User: A histidine sits on a strand of my target, a DUF503 domain-containing protein from unclassified Candidatus Omnitrophota, at a site formed by strands and a helix. I want to examine a minibinder against it.

The target sequence is MIVGVLHVDLHLPFAQSLKDKRSVLKSLKDQLHNRFHIAVAEDDANVKWQRAALGIAALGGDRVTVERCFQQIVEWLDTNRFIELIRVEQEWR

The starting binder is GPKRKSWPPVLSLSDAEMGEVRSRVPAPVTKRGRIYYMEVNEEQAKQLVEALREQAARLEAIGSDSPDHLAALDRVRRLLRKAQFTLEDFEAQ

Predicted complex (target, then binder):
Amino acid sequence: MIVGVLHVDLHLPFAQSLKDKRSVLKSLKDQLHNRFHIAVAEDDANVKWQRAALGIAALGGDRVTVERCFQQIVEWLDTNRFIELIRVEQEWR
Amino acid sequence: GPKRKSWPPVLSLSDAEMGEVRSRVPAPVTKRGRIYYMEVNEEQAKQLVEALREQAARLEAIGSDSPDHLAALDRVRRLLRKAQFTLEDFEAQ
């Protein structure tokens, strides 16, 4: 059994306030919860309203299964018109 | 923290977006599913920014209104933003 964390740095090109950022992130977190069996939290030391970071945790039987889940999440995020992926990083526990 | 295997600072690139950087990529790319991943260090991030600025300038000079041209320019501009943010993050460390 393995736990992985996908760290995701985002650009929010249309956010014009911290309120806009919160709204986009709330919607994104809700959609992630509805589509995937994961836990998600903001991992955000960045106060800029056009930048955000998420931590996404997944549990699986092996690393390949969790990596497949993370790949599906990245591909799904790439289709979202209100965010742009800057970088991702995998962490294993 | 503990050692991790990470995906590169990710420029999420489709096949079409890979075509936009041409053969000027500064680092190896890995394809997983529909996404190409490029792990860069700070020097490689600088090289990528320069290459994408040049590509954007070439596309802007053509000045076509065709949907294909506008989409290509949009893809290059999105990649350029990701590369610029990545470089900024390196410089802030």

Reply: That histidine is the target's His11. The site also includes its strand residues Arg51 and Glu84 to Glu89, and a helical face from Gln71 to Thr79. Every structure and outcome here is computed, not measured.

User: The binder's Phe85, in helix 3, rests against the target's His11, Arg51 and Ile86. How does F85W change affinity?

Reply: It probably lowers it. Tryptophan touches the same residues, and the binder's Arg81 gains a hydrogen bond to His11, so lost contacts are not the explanation. The larger ring may fit less comfortably. Phe85 stays.

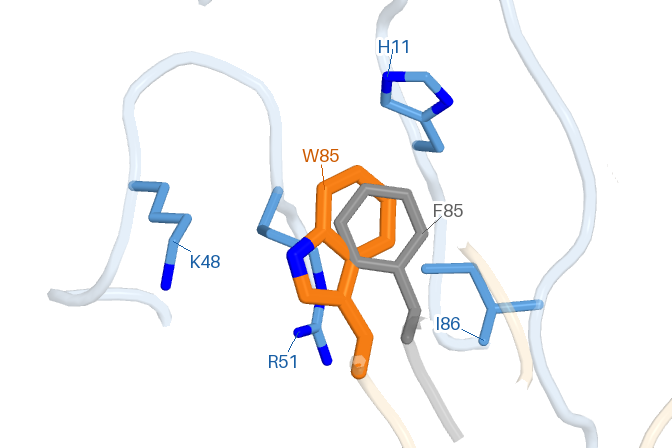
F85W beside the target's His11, Lys48, Arg51 and Ile86, with the old side chain gray, the new one orange and target residues blue. Throughout, dashed lines are the polar contacts of just the one model drawn; the discussion ignores those that don't recur across predictions.

User: In the same helix, the binder's Arg78 leans on the target's Glu84. Which direction does binding move with R78V?

Reply: Upward, in the prediction. Valine still touches Glu84. The arginine makes no salt bridge there, so a compact side chain may offer similar packing with less flexibility to restrain. R78V enters the working design, the best so far and the basis for the next mutant.

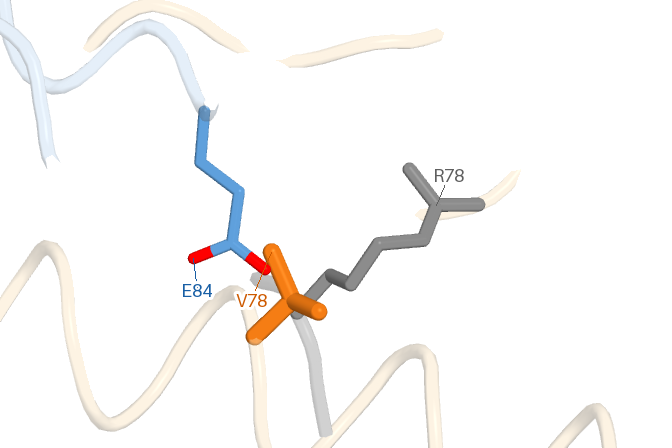
R78V with the target's Glu84.

User: Pro9, in a binder loop, lies against the target's Arg87. Tell me whether P9R gains or loses affinity.

Reply: It is predicted to lose affinity. The new arginine still touches Arg87, but this brings positive charges together. Repulsion is a likely cause, perhaps along with the loss of proline's stiffness. The working design keeps Pro9.

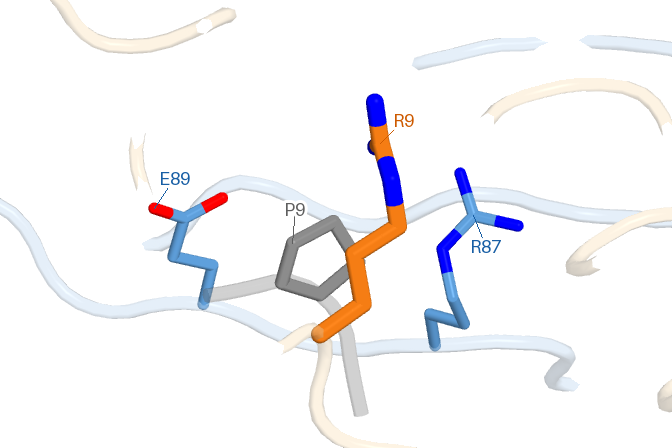
P9R near the target's Arg87 and Glu89.

User: The binder's loop residue Ser12 touches the target's Leu85 and shares a backbone hydrogen bond with its Ile86. Summarise the consequence of S12N.

Reply: Greatly reduced binding is predicted. Asparagine keeps those contacts and also reaches the target's Val88, which hardly explains such a drop. Its polar amide may be poorly accommodated among these hydrophobic side chains. Ser12 stays.

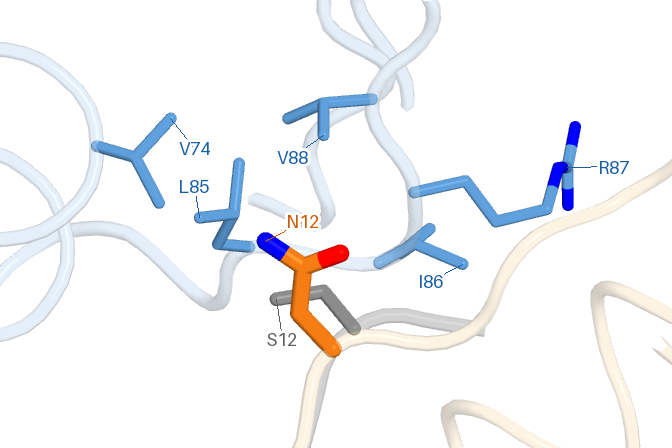
S12N with the target's Val74, Leu85, Ile86, Arg87 and Val88.

User: Pro8, in that binder loop, only grazes the target's Glu89. Is P8I likely to hurt the interaction?

Reply: No, it should help. Ile8 forms a backbone hydrogen bond with the target's Val88. Proline has no backbone NH to donate, so replacing it plausibly lets the loop pair further along the target strand.

Elsewhere, the binder's Arg34 and Tyr37 gain packing on the target's Asp78 and Val74, respectively. The binder's Trp7 leaves Glu89, and Arg34 loses a backbone hydrogen bond to the target's Glu75. P8I joins R78V in the working design.

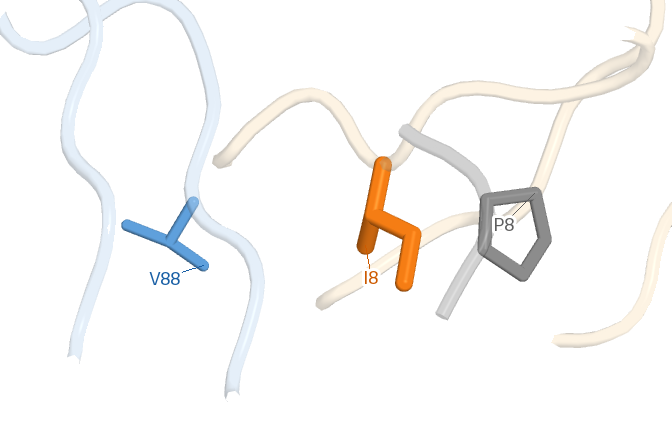
P8I with the target's Val88, the old binder laid onto the new pose.

User: Leu79, in the binder's helix 3, has no lasting contact with the target. How does L79A change affinity?

Reply: It probably raises it. Alanine makes no lasting contact either, and the binder's Val78 comes away from the target's Glu84, so the contacts do not explain the gain. The helix may settle differently with a smaller side chain. The working design becomes P8I/R78V/L79A.

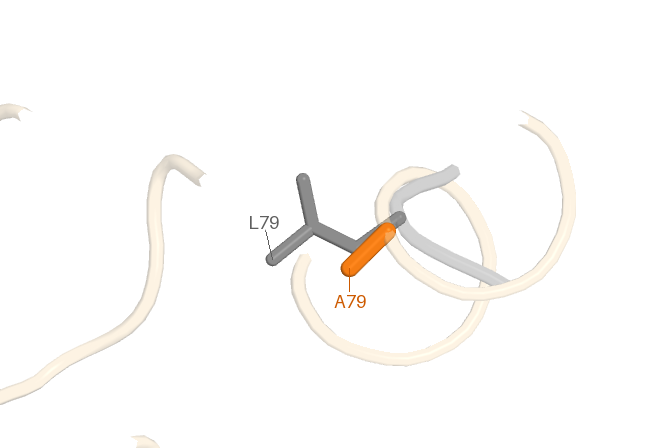
L79A, with no target residue close enough to draw.

User: The binder's loop residue Asn41 also lacks a steady target contact. Which direction does binding move with N41S?

Reply: Nowhere; the prediction stays about flat. Serine also stays off the target, and either small polar residue presumably suits this loop. The swap is not carried forward.

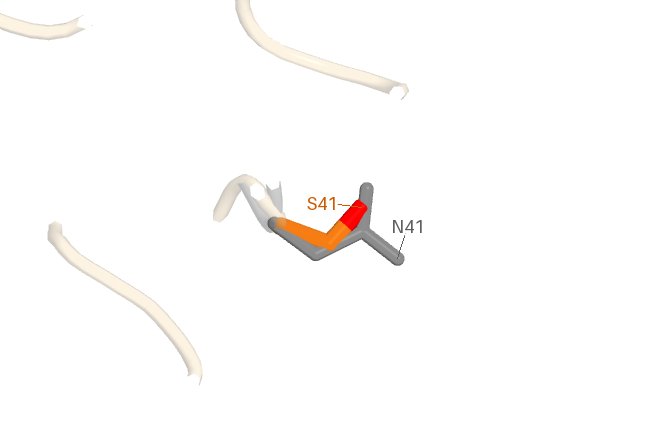
N41S, with no target residue within drawing range.

User: Ala57, in the binder's helix 2, makes no regular contact with the target. Tell me whether A57G gains or loses affinity.

Reply: Neither; predicted affinity is about the same. Glycine adds no contact. It generally weakens helices, but no cost to binding shows here. Ala57 remains.

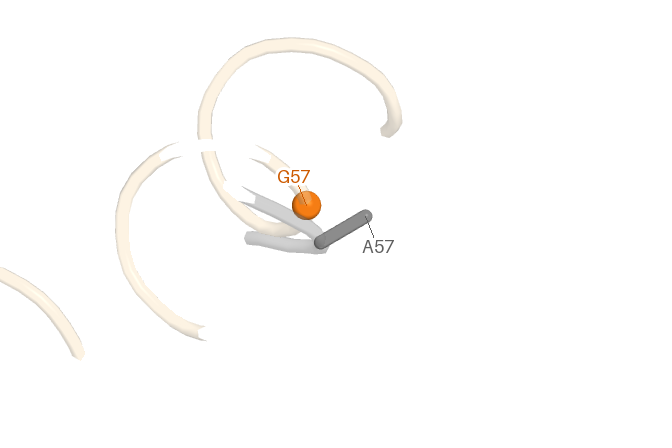
A57G, with no target residue near enough to show.

User: The binder's Arg81, in helix 3, forms a salt bridge with the target's Glu84. Summarise the consequence of R81E.

Reply: Binding is expected to be essentially unaltered. The bridge gives way to neighbouring negative charges, which looks unfavorable. Perhaps water screens this pair, or the side chains have room to adjust. The working design keeps Arg81.

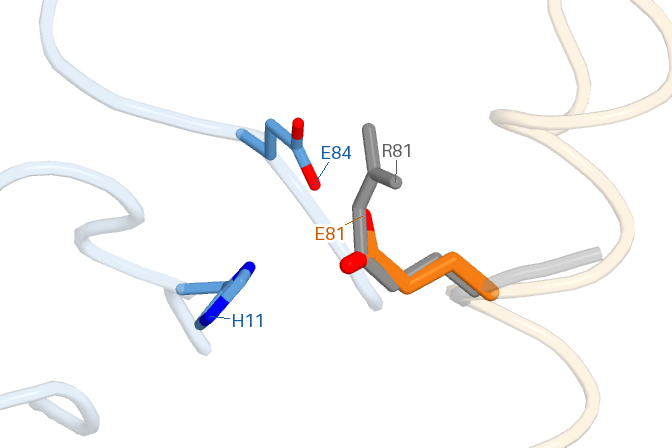
R81E with the target's His11 and Glu84.

User: Back to the binder's Phe85, set against the target's His11, Arg51 and Ile86. Is F85E likely to hurt?

Reply: Yes, it likely does. Glutamate forms a salt bridge with Arg51 and still touches Ile86, but leaves His11. The binder's Val78 regains the target's Glu84, while Ile8 loses its backbone bond and Arg34 and Tyr37 lose packing on the target helix. The new bridge apparently cannot repay the cost of putting a charge where a hydrophobic ring sat. Phe85 stays.

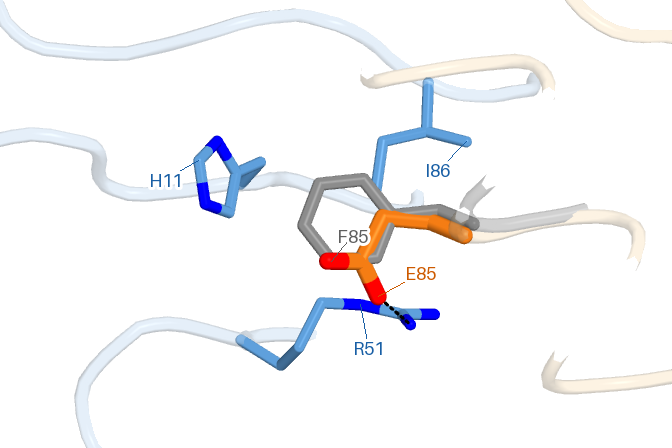
F85E with the target's His11, Arg51 and Ile86.

User: Further along helix 3, the binder's Asp89 makes salt bridges with the target's Arg51 and Arg87. How does D89K change affinity?

Reply: It probably lowers it sharply. Lysine loses the bridges and merely brushes the target's Asp9. The binder's Glu88 picks up Arg51 and its Val78 touches Glu84, but its Thr86 loses a hydrogen bond to Arg87. The Ile8 backbone bond and Arg34's packing on the target's Asp78 also go. The likely cause is a positive charge placed where the target's arginines favor an acid. Asp89 stays.

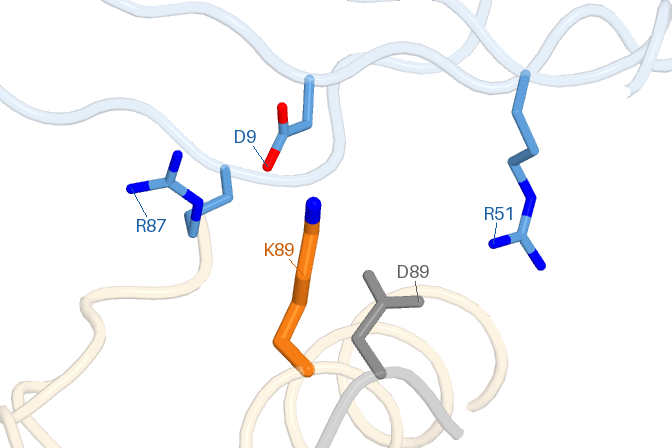
D89K with the target's Asp9, Arg51 and Arg87.

User: The binder's Ile8 hydrogen-bonds backbone to backbone with the target's Val88. Which direction does binding move with I8L?

Reply: It is predicted to hold about level. Leucine keeps the bond, and the binder's Pro9 gains packing on the target's Arg87. This fits the idea that the backbone matters more here than the side chain's branching. Ile8 is retained.

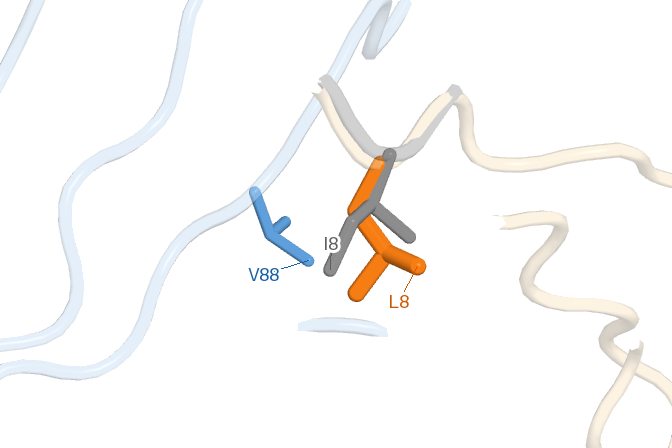
I8L with the target's Val88.

User: The binder's loop residue Val10 nestles against the target's Leu85, Arg87 and Val88, with a backbone bond to Ile86. Tell me whether V10T gains or loses affinity.

Reply: Neither, going by the prediction. Threonine keeps the backbone bond and the packing on Leu85 and Val88. It loses Arg87 but adds hydrogen bonding to the backbone of Leu85 and Ile86. Elsewhere in the binder, Val78 regains Glu84, while the Ile8 backbone bond, Tyr37's packing on Val74 and Thr86's packing on Arg87 disappear. A similar shape and a satisfied hydroxyl may offset those losses. Val10 stays.

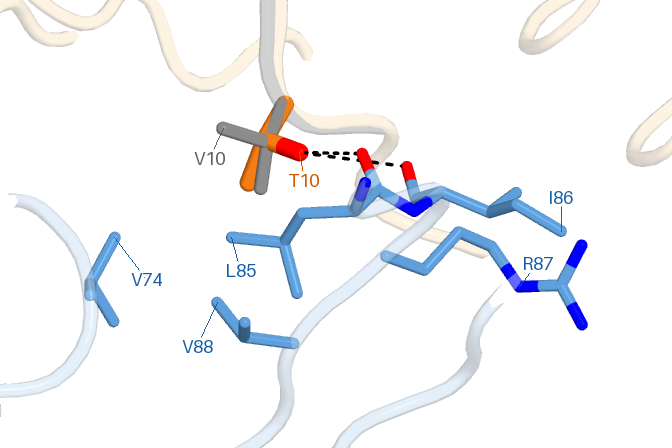
V10T with the target's Val74, Leu85, Ile86, Arg87 and Val88.

User: Arg4, near the start of the binder, forms a salt bridge with the target's Glu89. Summarise the consequence of R4K.

Reply: Predicted binding is much the same. Lysine preserves the bridge, so either positive side chain seems to serve. The working design keeps Arg4.

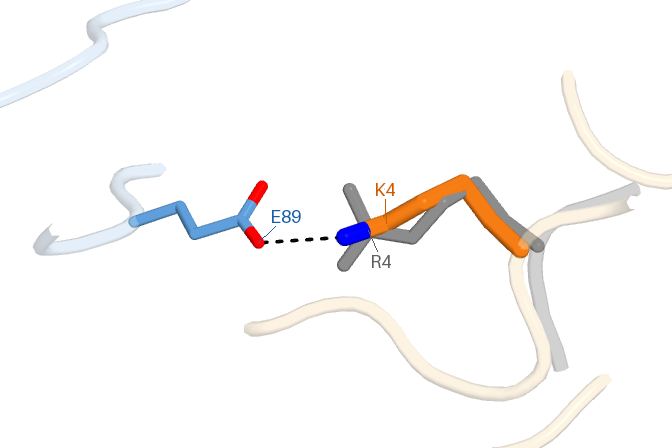
R4K with the target's Glu89.

User: The binder's loop residue Arg34 lies on the target's Asp78, forms a salt bridge with it and hydrogen-bonds to the backbone of Glu75. Is R34E likely to hurt?

Reply: No, the interaction probably stays about the same. Glutamate makes no lasting target contact, yet no clear penalty appears. This loop may be exposed enough for the acid to point into water while its neighbours hold the target helix. Arg34 is kept.

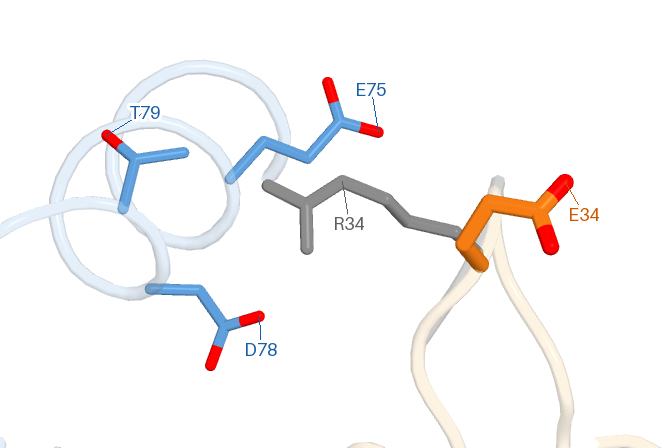
R34E with the target's Glu75, Asp78 and Thr79.

User: Take the binder's Phe85 again, on the target's His11, Arg51 and Ile86. How does F85H change affinity?

Reply: It probably leaves it about unchanged. Histidine touches His11 and Ile86 but not Arg51, and the binder's Lys82 gains a salt bridge with the target's Asp78. A modest, mostly neutral ring may avoid both tryptophan's bulk and glutamate's charge. Phe85 remains.

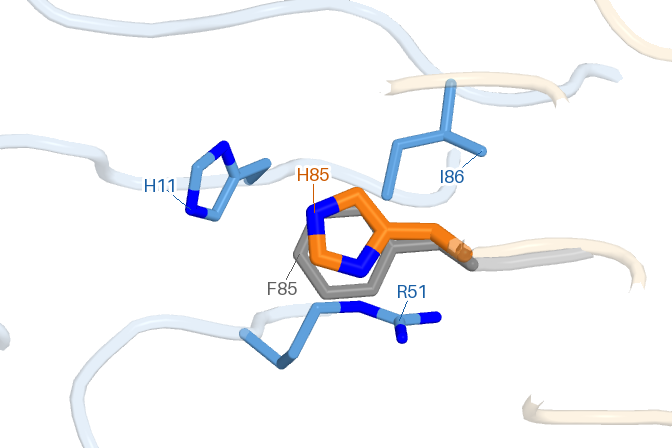
F85H with the target's His11, Arg51 and Ile86.

User: And which direction does binding move with F85L, replacing that same ring and its contacts?

Reply: The prediction shows no clear movement. Leucine also covers the target's His11 and Ile86 without reaching Arg51. That suggests neither an aromatic ring nor packing on Arg51 is essential, provided a medium-sized, uncharged side chain fills the spot. The swap is not adopted.

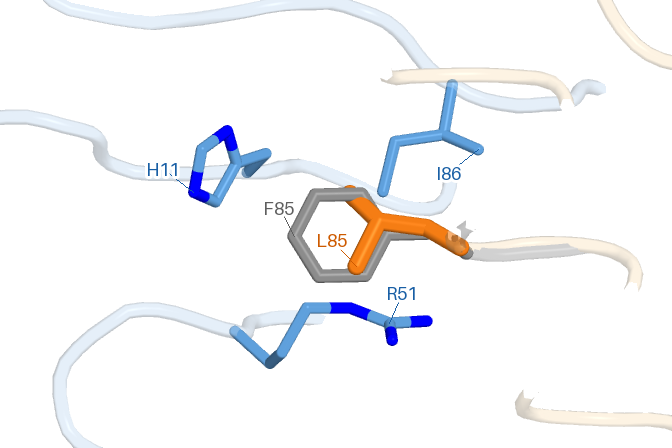
F85L with the target's His11, Arg51 and Ile86.

User: In the working design, the binder's Ser12 now hydrogen-bonds to the target's Asp78. Tell me whether S12V gains or loses affinity.

Reply: Neither; computed affinity is about level. Valine only skims Asp78. The binder's Ile35 loses its packing there, while its Val10 gains packing on the target's Ile86. The serine hydroxyl thus seems dispensable. Asparagine's penalty may reflect its particular shape and polarity, though that swap acts on an earlier design with different contacts. Ser12 stays.

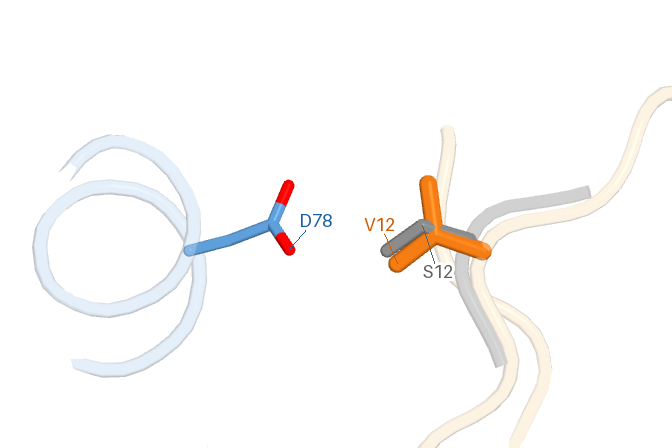
S12V with the target's Asp78.

User: Which design comes out best overall?

Reply: P8I/R78V/L79A, which is predicted to bind far better than the starting design and has a confidently modelled interface.

Its sequence is GPKRKSWIPVLSLSDAEMGEVRSRVPAPVTKRGRIYYMEVNEEQAKQLVEALREQAARLEAIGSDSPDHLAALDRVRVALRKAQFTLEDFEAQ

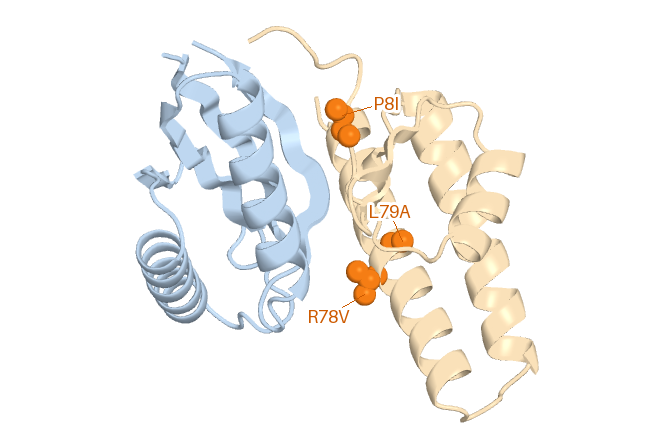
The whole final complex, with the target pale blue, the binder pale orange and side chains that differ from the start as orange spheres.

User: What does this target want from a binder?

Reply: The predictions favor a loop that pairs with the target's strand, through the backbones of binder position 10 with Ile86 and position 8 with Val88. Isoleucine or leucine suits position 8 better than proline, valine or threonine suits 10, and serine or valine suits 12.

On helix 3, they favor aspartate at binder position 89, facing the target's Arg51 and Arg87, and phenylalanine, leucine or histidine at 85, against its His11 and Ile86. Valine at 78 and alanine at 79 also help, though the reasons are less clear.

The binder's Ile35 and Tyr37 cover the target helix around Val74, but no swap probes them. The salt bridges from binder positions 34 and 81 appear individually expendable, and position 4 accepts arginine or lysine.

The predictions argue most strongly against lysine at binder position 89 and asparagine at 12, and also against arginine at 9 and tryptophan or glutamate at 85.